User: The target is the TIGR03067 domain-containing protein from Gemmata.

Target sequence: MQVAYGVLFLLTATAGADDKKDEAKKLEGTWEFVALVAGGMDITKVSAPKKLTIKDGKMTGFGPEMRLDTDATKTPKWLGMTFARDGKDFTVNAIYELKGDELKICIPMAPTKDSGKVFENKRPEGFDTKDKAEMLIHLKRGK

Starting minibinder: MKDLEKLLNEFRRKLAKAIKKNGGISEEEFLKIFKEFIRDVLELVKKSNLDDEEERQEFADEFIDMMFFEGPEFLKNL

Co-folded model of the target and the binder:
Amino acid sequence: MQVAYGVLFLLTATAGADDKKDEAKKLEGTWEFVALVAGGMDITKVSAPKKLTIKDGKMTGFGPEMRLDTDATKTPKWLGMTFARDGKDFTVNAIYELKGDELKICIPMAPTKDSGKVFENKRPEGFDTKDKAEMLIHLKRGK
Amino acid sequence: MKDLEKLLNEFRRKLAKAIKKNGGISEEEFLKIFKEFIRDVLELVKKSNLDDEEERQEFADEFIDMMFFEGPEFLKNL
């Protein structure tokens, strides 16, 4: 009984690791900003970079270099964005949606009552940022 | 642009004051301060006719860096 559970767990874990690696490769590339929307306000003209790059599990071109971690088994799919500051790691708990050449990422912007920190907000539940301290990063794959 | 940097510093100051006074900040309070800041930035850009892409990109980089790097440090230094 436990051997059978152990074997099943190992097989699912192995498949999950391969799925995460395949999923991470789908995000790779150069991405151009379609929109940057924070709290329901379009801030593209003043706050969007020209582009960002995702390669080898890392995002550059939007704030600090960040290590990306995906969990495509969630709905919406989970995206962890981890950066370092003064020898400490900080993780932004985001979501993403990849549809063809369009990528949407939604990140939290305000601290929860319990954390008191902007970067430790609850993971967004969707991509509509109206009346929420969340930022939608809407991208199109570069050519 | 110094006017954009002045607005950013006022946003930082208002956030710091609210957090210090209340021992934290609610989502609703943050959004109020953030929306006022963004409204002022958008109005300034429209009035200044900011067409310098390099200057705009420098502001965008500074704003995004503030959201990632200064958030935790900003809270600790108050």

Expert: Every structure and binding effect described here is a computational prediction, not a measurement.

User: In binder helix 3, Q57 meets target P49 and hydrogen-bonds to K50's backbone, while D65 grazes target G63 and P64. With Q57D and D65W, would binding get stronger?

Expert: No, predicted binding stays about the same. D57 loses its contacts, while W65 rests against target G63 and P64, so the swaps may offset each other. The starting design remains the parent sequence, which changes only when a round improves on it.

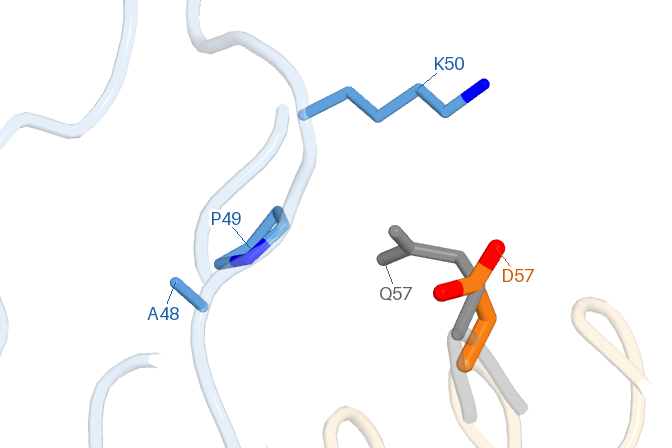
Q57D beside target A48, P49 and K50, with the old side chain gray, the new one orange and target residues blue. Only one of the repeated predictions is pictured each time, with dashes for its possible hydrogen bonds; the discussion ignores those that don't recur across predictions.

User: F30 in helix 2 contacts target M109, A110 and A133; F59 in helix 3 meets target V46. Do F30I and F59L compromise recognition?

Expert: Yes, predicted recognition suffers. Both smaller side chains hardly reach the target, probably leaving hydrophobic surface poorly covered.

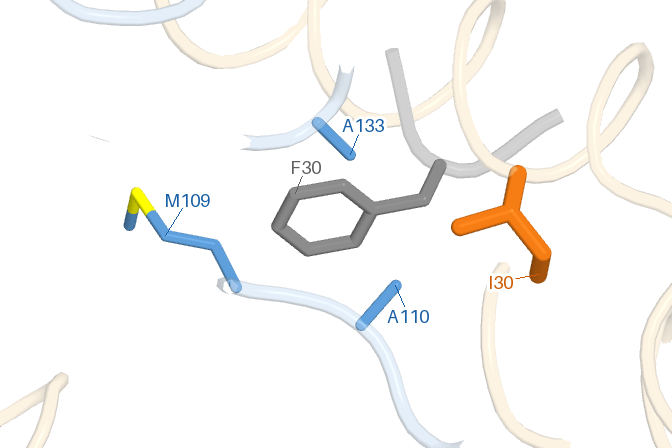
F30I beside target M109, A110 and A133.

User: In helix 3, E53 brushes target K50, and F69 lies against target P64, F83 and R85. Is binding worse or better with E53W and F69E?

Expert: Neither, by prediction. W53 leans on target K50, while E69 keeps only target R85, hydrogen-bonding to it through the backbone. Gains and losses may cancel.

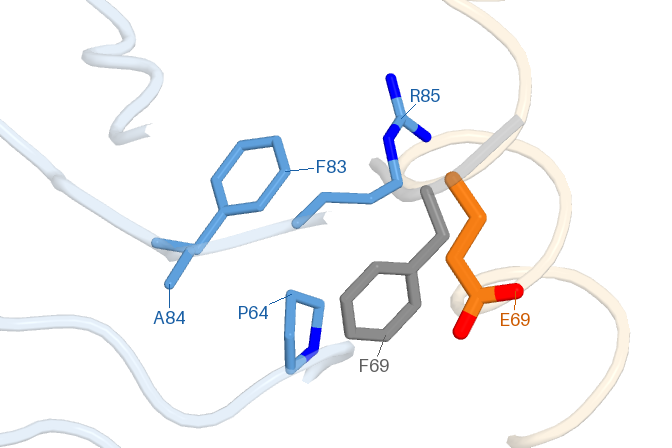
F69E beside target P64, F83 and R85.

User: I64 in helix 3 touches target F62, and neighbouring D65 skims target G63 and P64. Is the I64Y, D65Y variant a stronger binder?

Expert: No, it is predicted to be weaker. Y64 spreads across target F62, G63 and P64, but Y65 finds no lasting contact. The binder shifts, perhaps to accommodate the added bulk.

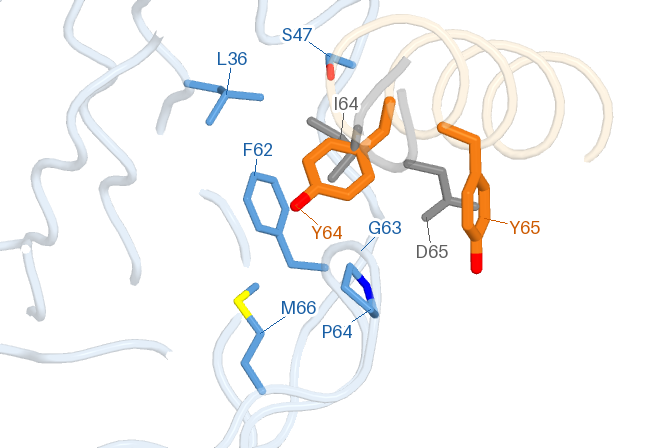
I64Y and D65Y near target F62, G63 and P64.

User: Q57 contacts target P49 and K50, while M67, also in helix 3, grazes target M109, V118 and F119. What's the likely effect of Q57S and M67W?

Expert: Likely no real change. W67 settles against target M109, possibly making up for the contacts S57 gives up.

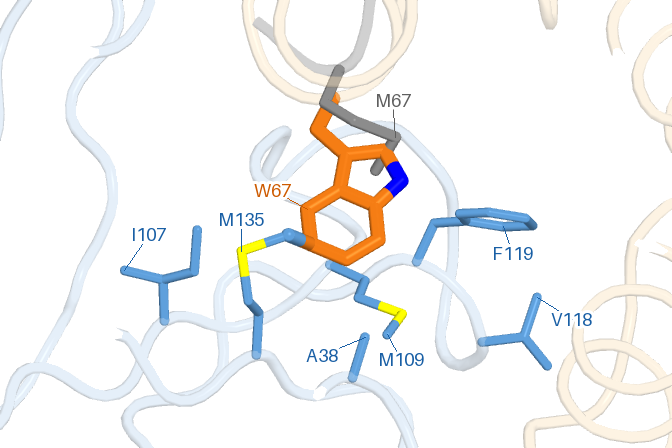
M67W near target M109, V118 and F119.

User: Loop residue I25 brushes target P111, and L75 in helix 3 has no consistent partner. Would I25L and L75M strengthen binding?

Expert: No, computed binding stays similar. L25 touches target V118 and pairs its backbone with target K117 and F119, while M75 meets target P111 and V118. These contacts don't explain the lack of gain.

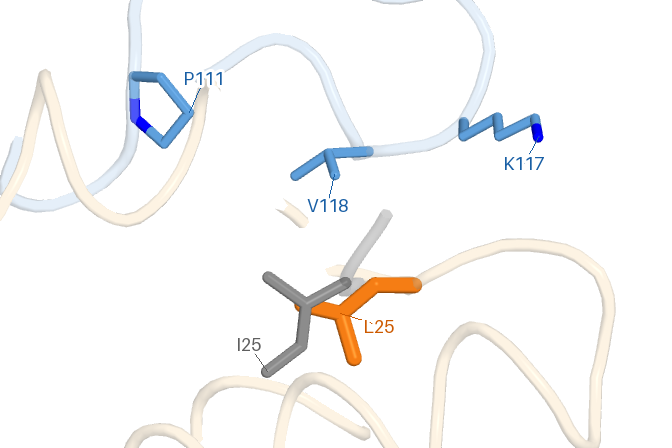
I25L beside target P111, K117 and V118.

User: F30 covers target M109, A110 and A133, and A60 in helix 3 meets target S47. Do F30H and A60K compromise recognition?

Expert: Yes, modelled recognition is compromised. H30 hydrogen-bonds to the target backbone at M109, and K60 at A48, but the binder moves and its E27 loses target A133. Burying more polar groups may cost more than those bonds return.

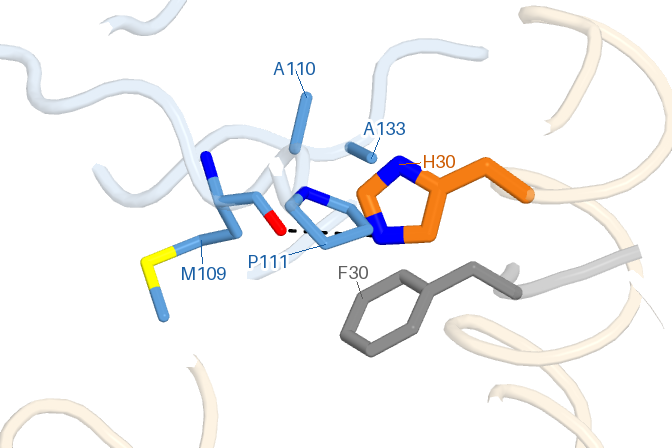
F30H beside target M109, A110, P111 and A133.

User: L7 in helix 1 makes no stable target contact, and I25 grazes target P111. Is binding worse or better with L7A and I25L?

Expert: Neither; the prediction is essentially unchanged. A7 stays off the target, and L25 again forms its backbone bonds without evident benefit.

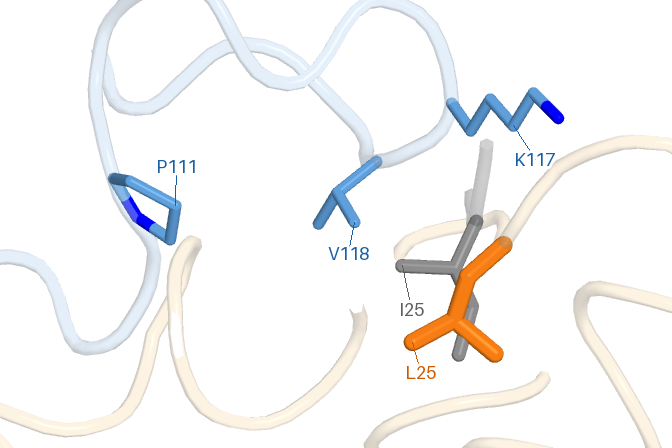
I25L near target P111, K117 and V118.

User: In helix 2, E27 touches target K132 and bonds to A133's backbone, while I38 meets target M41 and I43. Is the E27W, I38D variant a stronger binder?

Expert: No, it is predicted to be far weaker, and no reliable binding arrangement emerges. A charge facing hydrophobic residues, the bulky tryptophan, or both could be responsible.

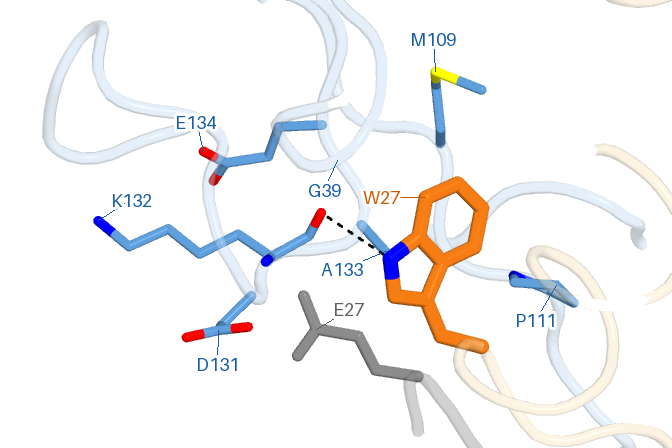
E27W near target D131, K132 and A133.

User: F30 sits against target M109, A110 and A133, and neighbouring L31 against target D131, K132 and A133. What's the likely effect of F30V and L31Y?

Expert: Likely no real change in predicted binding. V30 scarcely reaches the target, and binder K35 loses its salt bridge with target D131, but in a shifted pose Y31 hydrogen-bonds to target G39's backbone. The new ring may compensate for the lost one.

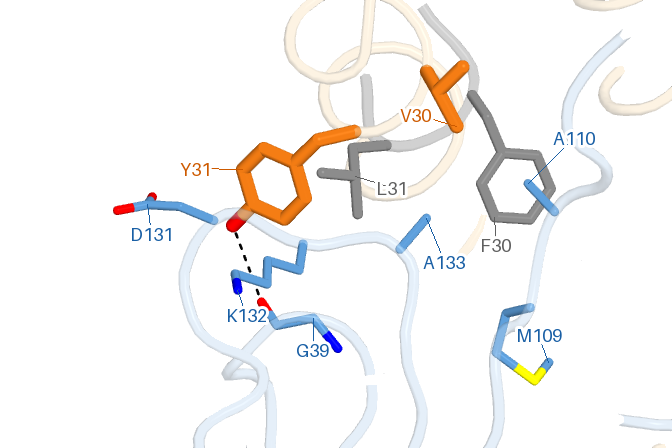
L31Y and F30V near target G39, M109, D131 and A133.

User: E53 skims target K50, and L75 has no steady partner. Would E53D and L75K strengthen binding?

Expert: No, predicted binding stays about the same, probably because neither new residue engages the target.

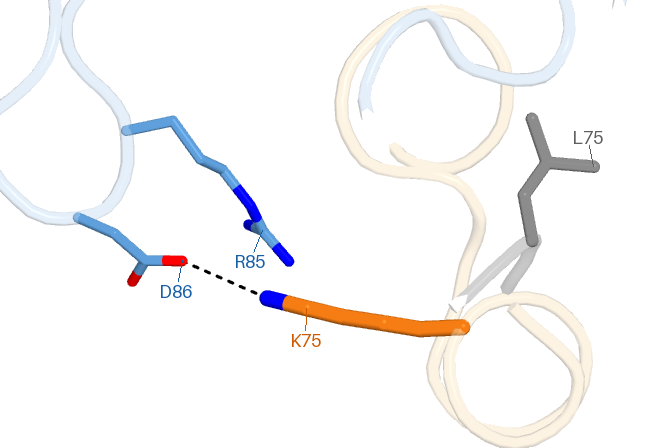
L75K near target R85 and D86, with the old binder overlaid on the new pose.

User: V45 in helix 2 contacts target V46, and D65 grazes target G63 and P64. Do V45G and D65W compromise recognition?

Expert: No, predicted recognition improves, and both swaps enter the parent sequence. W65 covers target G63 and P64, while G45 nearly leaves target V46. Binder F34, I38 and L42 gain target A133, A38 and I43 respectively, suggesting helix 2 resettles. D65W gives no gain alongside Q57D, so it cannot take sole credit.

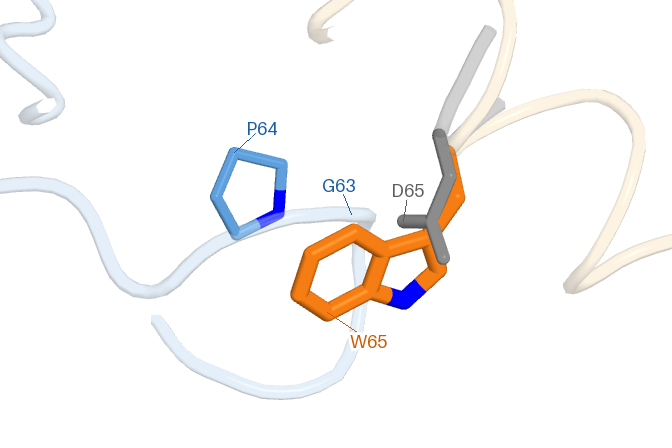
D65W beside target G63 and P64.

User: F30 now contacts target M109, A110, P111, F119 and A133, and F34 meets target A38, M109 and A133. Is binding worse or better with F30E and F34L?

Expert: Far worse, by prediction. E30 keeps only target A110, and L34 loses target A38. This nonpolar patch probably suits a charge and reduced bulk poorly.

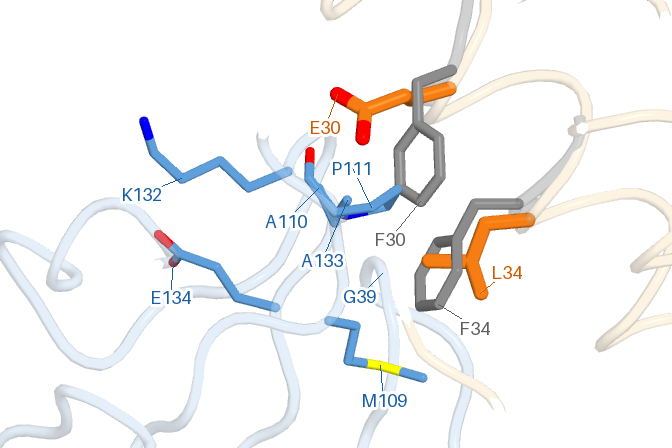
F34L and F30E near target M109, A110 and A133.

User: F30 occupies that same patch, while F69 meets target P64, F83 and R85. Is the F30Y, F69Y variant a stronger binder?

Expert: Yes, it is modelled as stronger, and both swaps join the parent sequence. Y30 retains most ring contacts and hydrogen-bonds to target M109's backbone; Y69 loses target F83. H30 makes that bond too, so the larger ring may matter, though neither swap is tested alone.

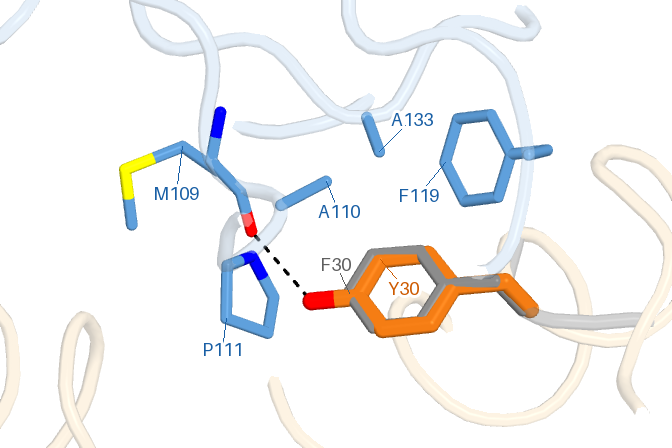
F30Y beside target M109, P111, F119 and A133.

User: G45 brushes target V46, and F63 in helix 3 rests on target I43, S47 and M135. What's the likely effect of G45S and F63K?

Expert: Likely a large loss in predicted binding. S45 touches target V46, but K63 disengages and the binder shifts, plausibly for want of a hydrophobic anchor.

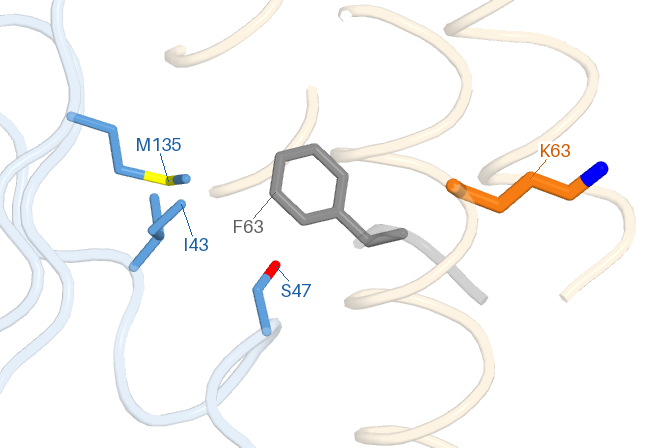
F63K near target I43, S47 and M135.

User: In helix 3, Q57 now only grazes target K50, and D61 skims target P49. Would Q57D and D61N strengthen binding?

Expert: No, computed binding stays similar. N61 loses contact, and D57 forms a salt bridge with target K50, perhaps too exposed to add much.

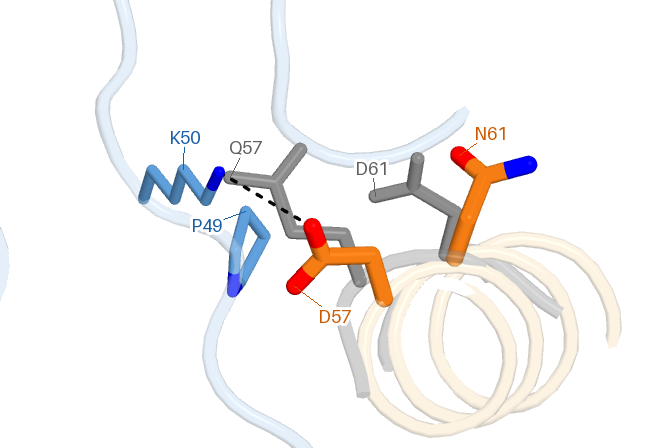
Q57D and D61N beside target P49 and K50.

User: Neither L15 in helix 1 nor G71 in helix 3 consistently touches the target. Do L15I and G71I compromise recognition?

Expert: No, predicted recognition improves, and the parent sequence takes both. Neither isoleucine engages the target, though binder E53 gains target K50 and binder K76 gains target F90. Replacing glycine may steady helix 3, but the contacts leave the cause open.

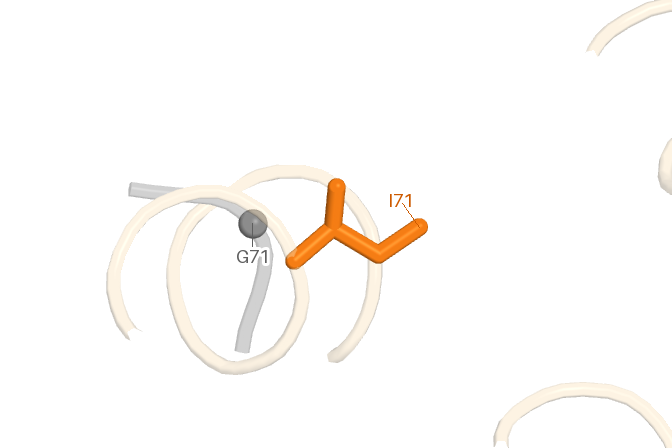
G71I, with no target residue close enough to draw.

User: Y30 bonds to target M109 amid its nonpolar patch; K35 in helix 2 touches target M41 and forms a salt bridge with target D131. Is binding worse or better with Y30I and K35N?

Expert: Much worse, by prediction. I30 keeps only target P111 and F119, and N35 only target M41. Losing the ring, hydrogen bond and salt bridge together probably explains it.

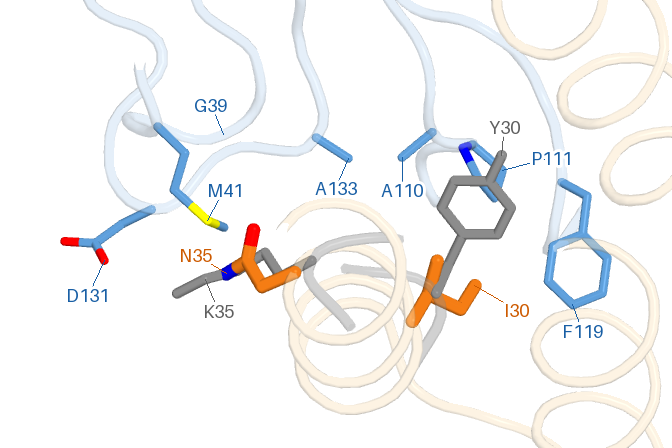
Y30I and K35N near target M41, P111, F119 and D131.

User: E27 touches target F119, and F68 in helix 3 nestles among target F62, P64, M66, I107, M109 and M135. Is the E27N, F68K variant a stronger binder?

Expert: No, it is predicted to be weaker. N27 merely brushes target E120. K68 bonds to target F62's backbone but loses target I107, M109 and M135, suggesting lysine fills this hydrophobic site poorly.

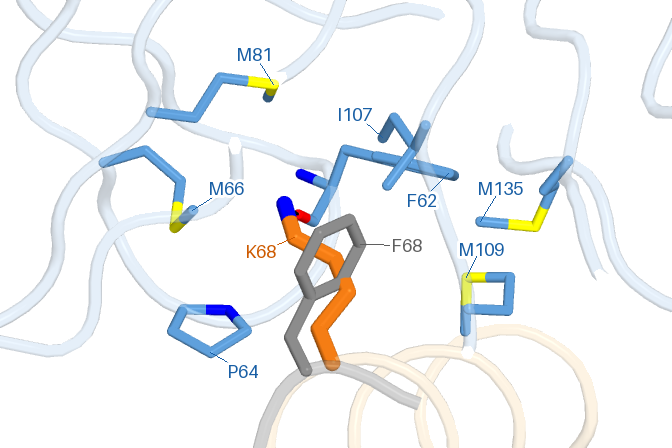
F68K near target F62, M66, I107, M109 and M135.

User: Which design is best overall?

Expert: The one carrying L15I, F30Y, V45G, D65W, F69Y and G71I, which is predicted to bind far better than the start, with a confidently modelled interface.

Final sequence: MKDLEKLLNEFRRKIAKAIKKNGGISEEEYLKIFKEFIRDVLELGKKSNLDDEEERQEFADEFIWMMFYEIPEFLKNL

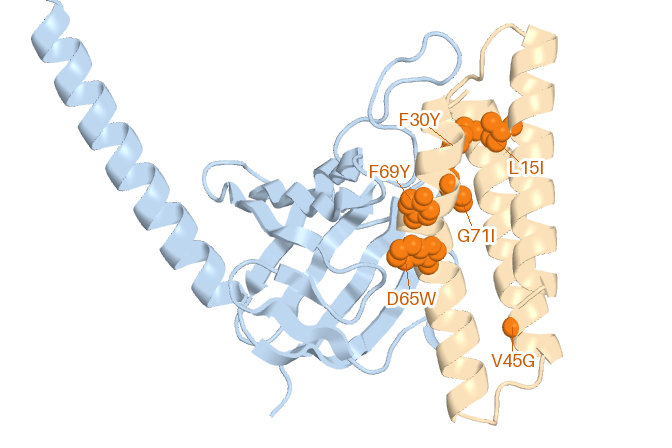
The final complex, with the target pale blue, the binder pale orange and changed side chains as orange spheres.

User: What does this target want from a binder?

Expert: The predictions favor a hydrophobic face on helices 2 and 3. Binder Y30 and F34 supply rings around target M109 and A133, with tyrosine adding a hydrogen bond to the target backbone. Binder I38, L42, F59 and F63 cover target M41, I43 and V46, while I64, W65 and F68 cover target F62 and P64. Binder K35 complements target D131.

They disfavor variants with charges at binder positions 30, 38, 63 or 68, and generally those with smaller residues at 30. Swaps that gain contacts at 25, 53 or 57 appear to add little. Because the swaps come in pairs, each single-position preference remains an inference.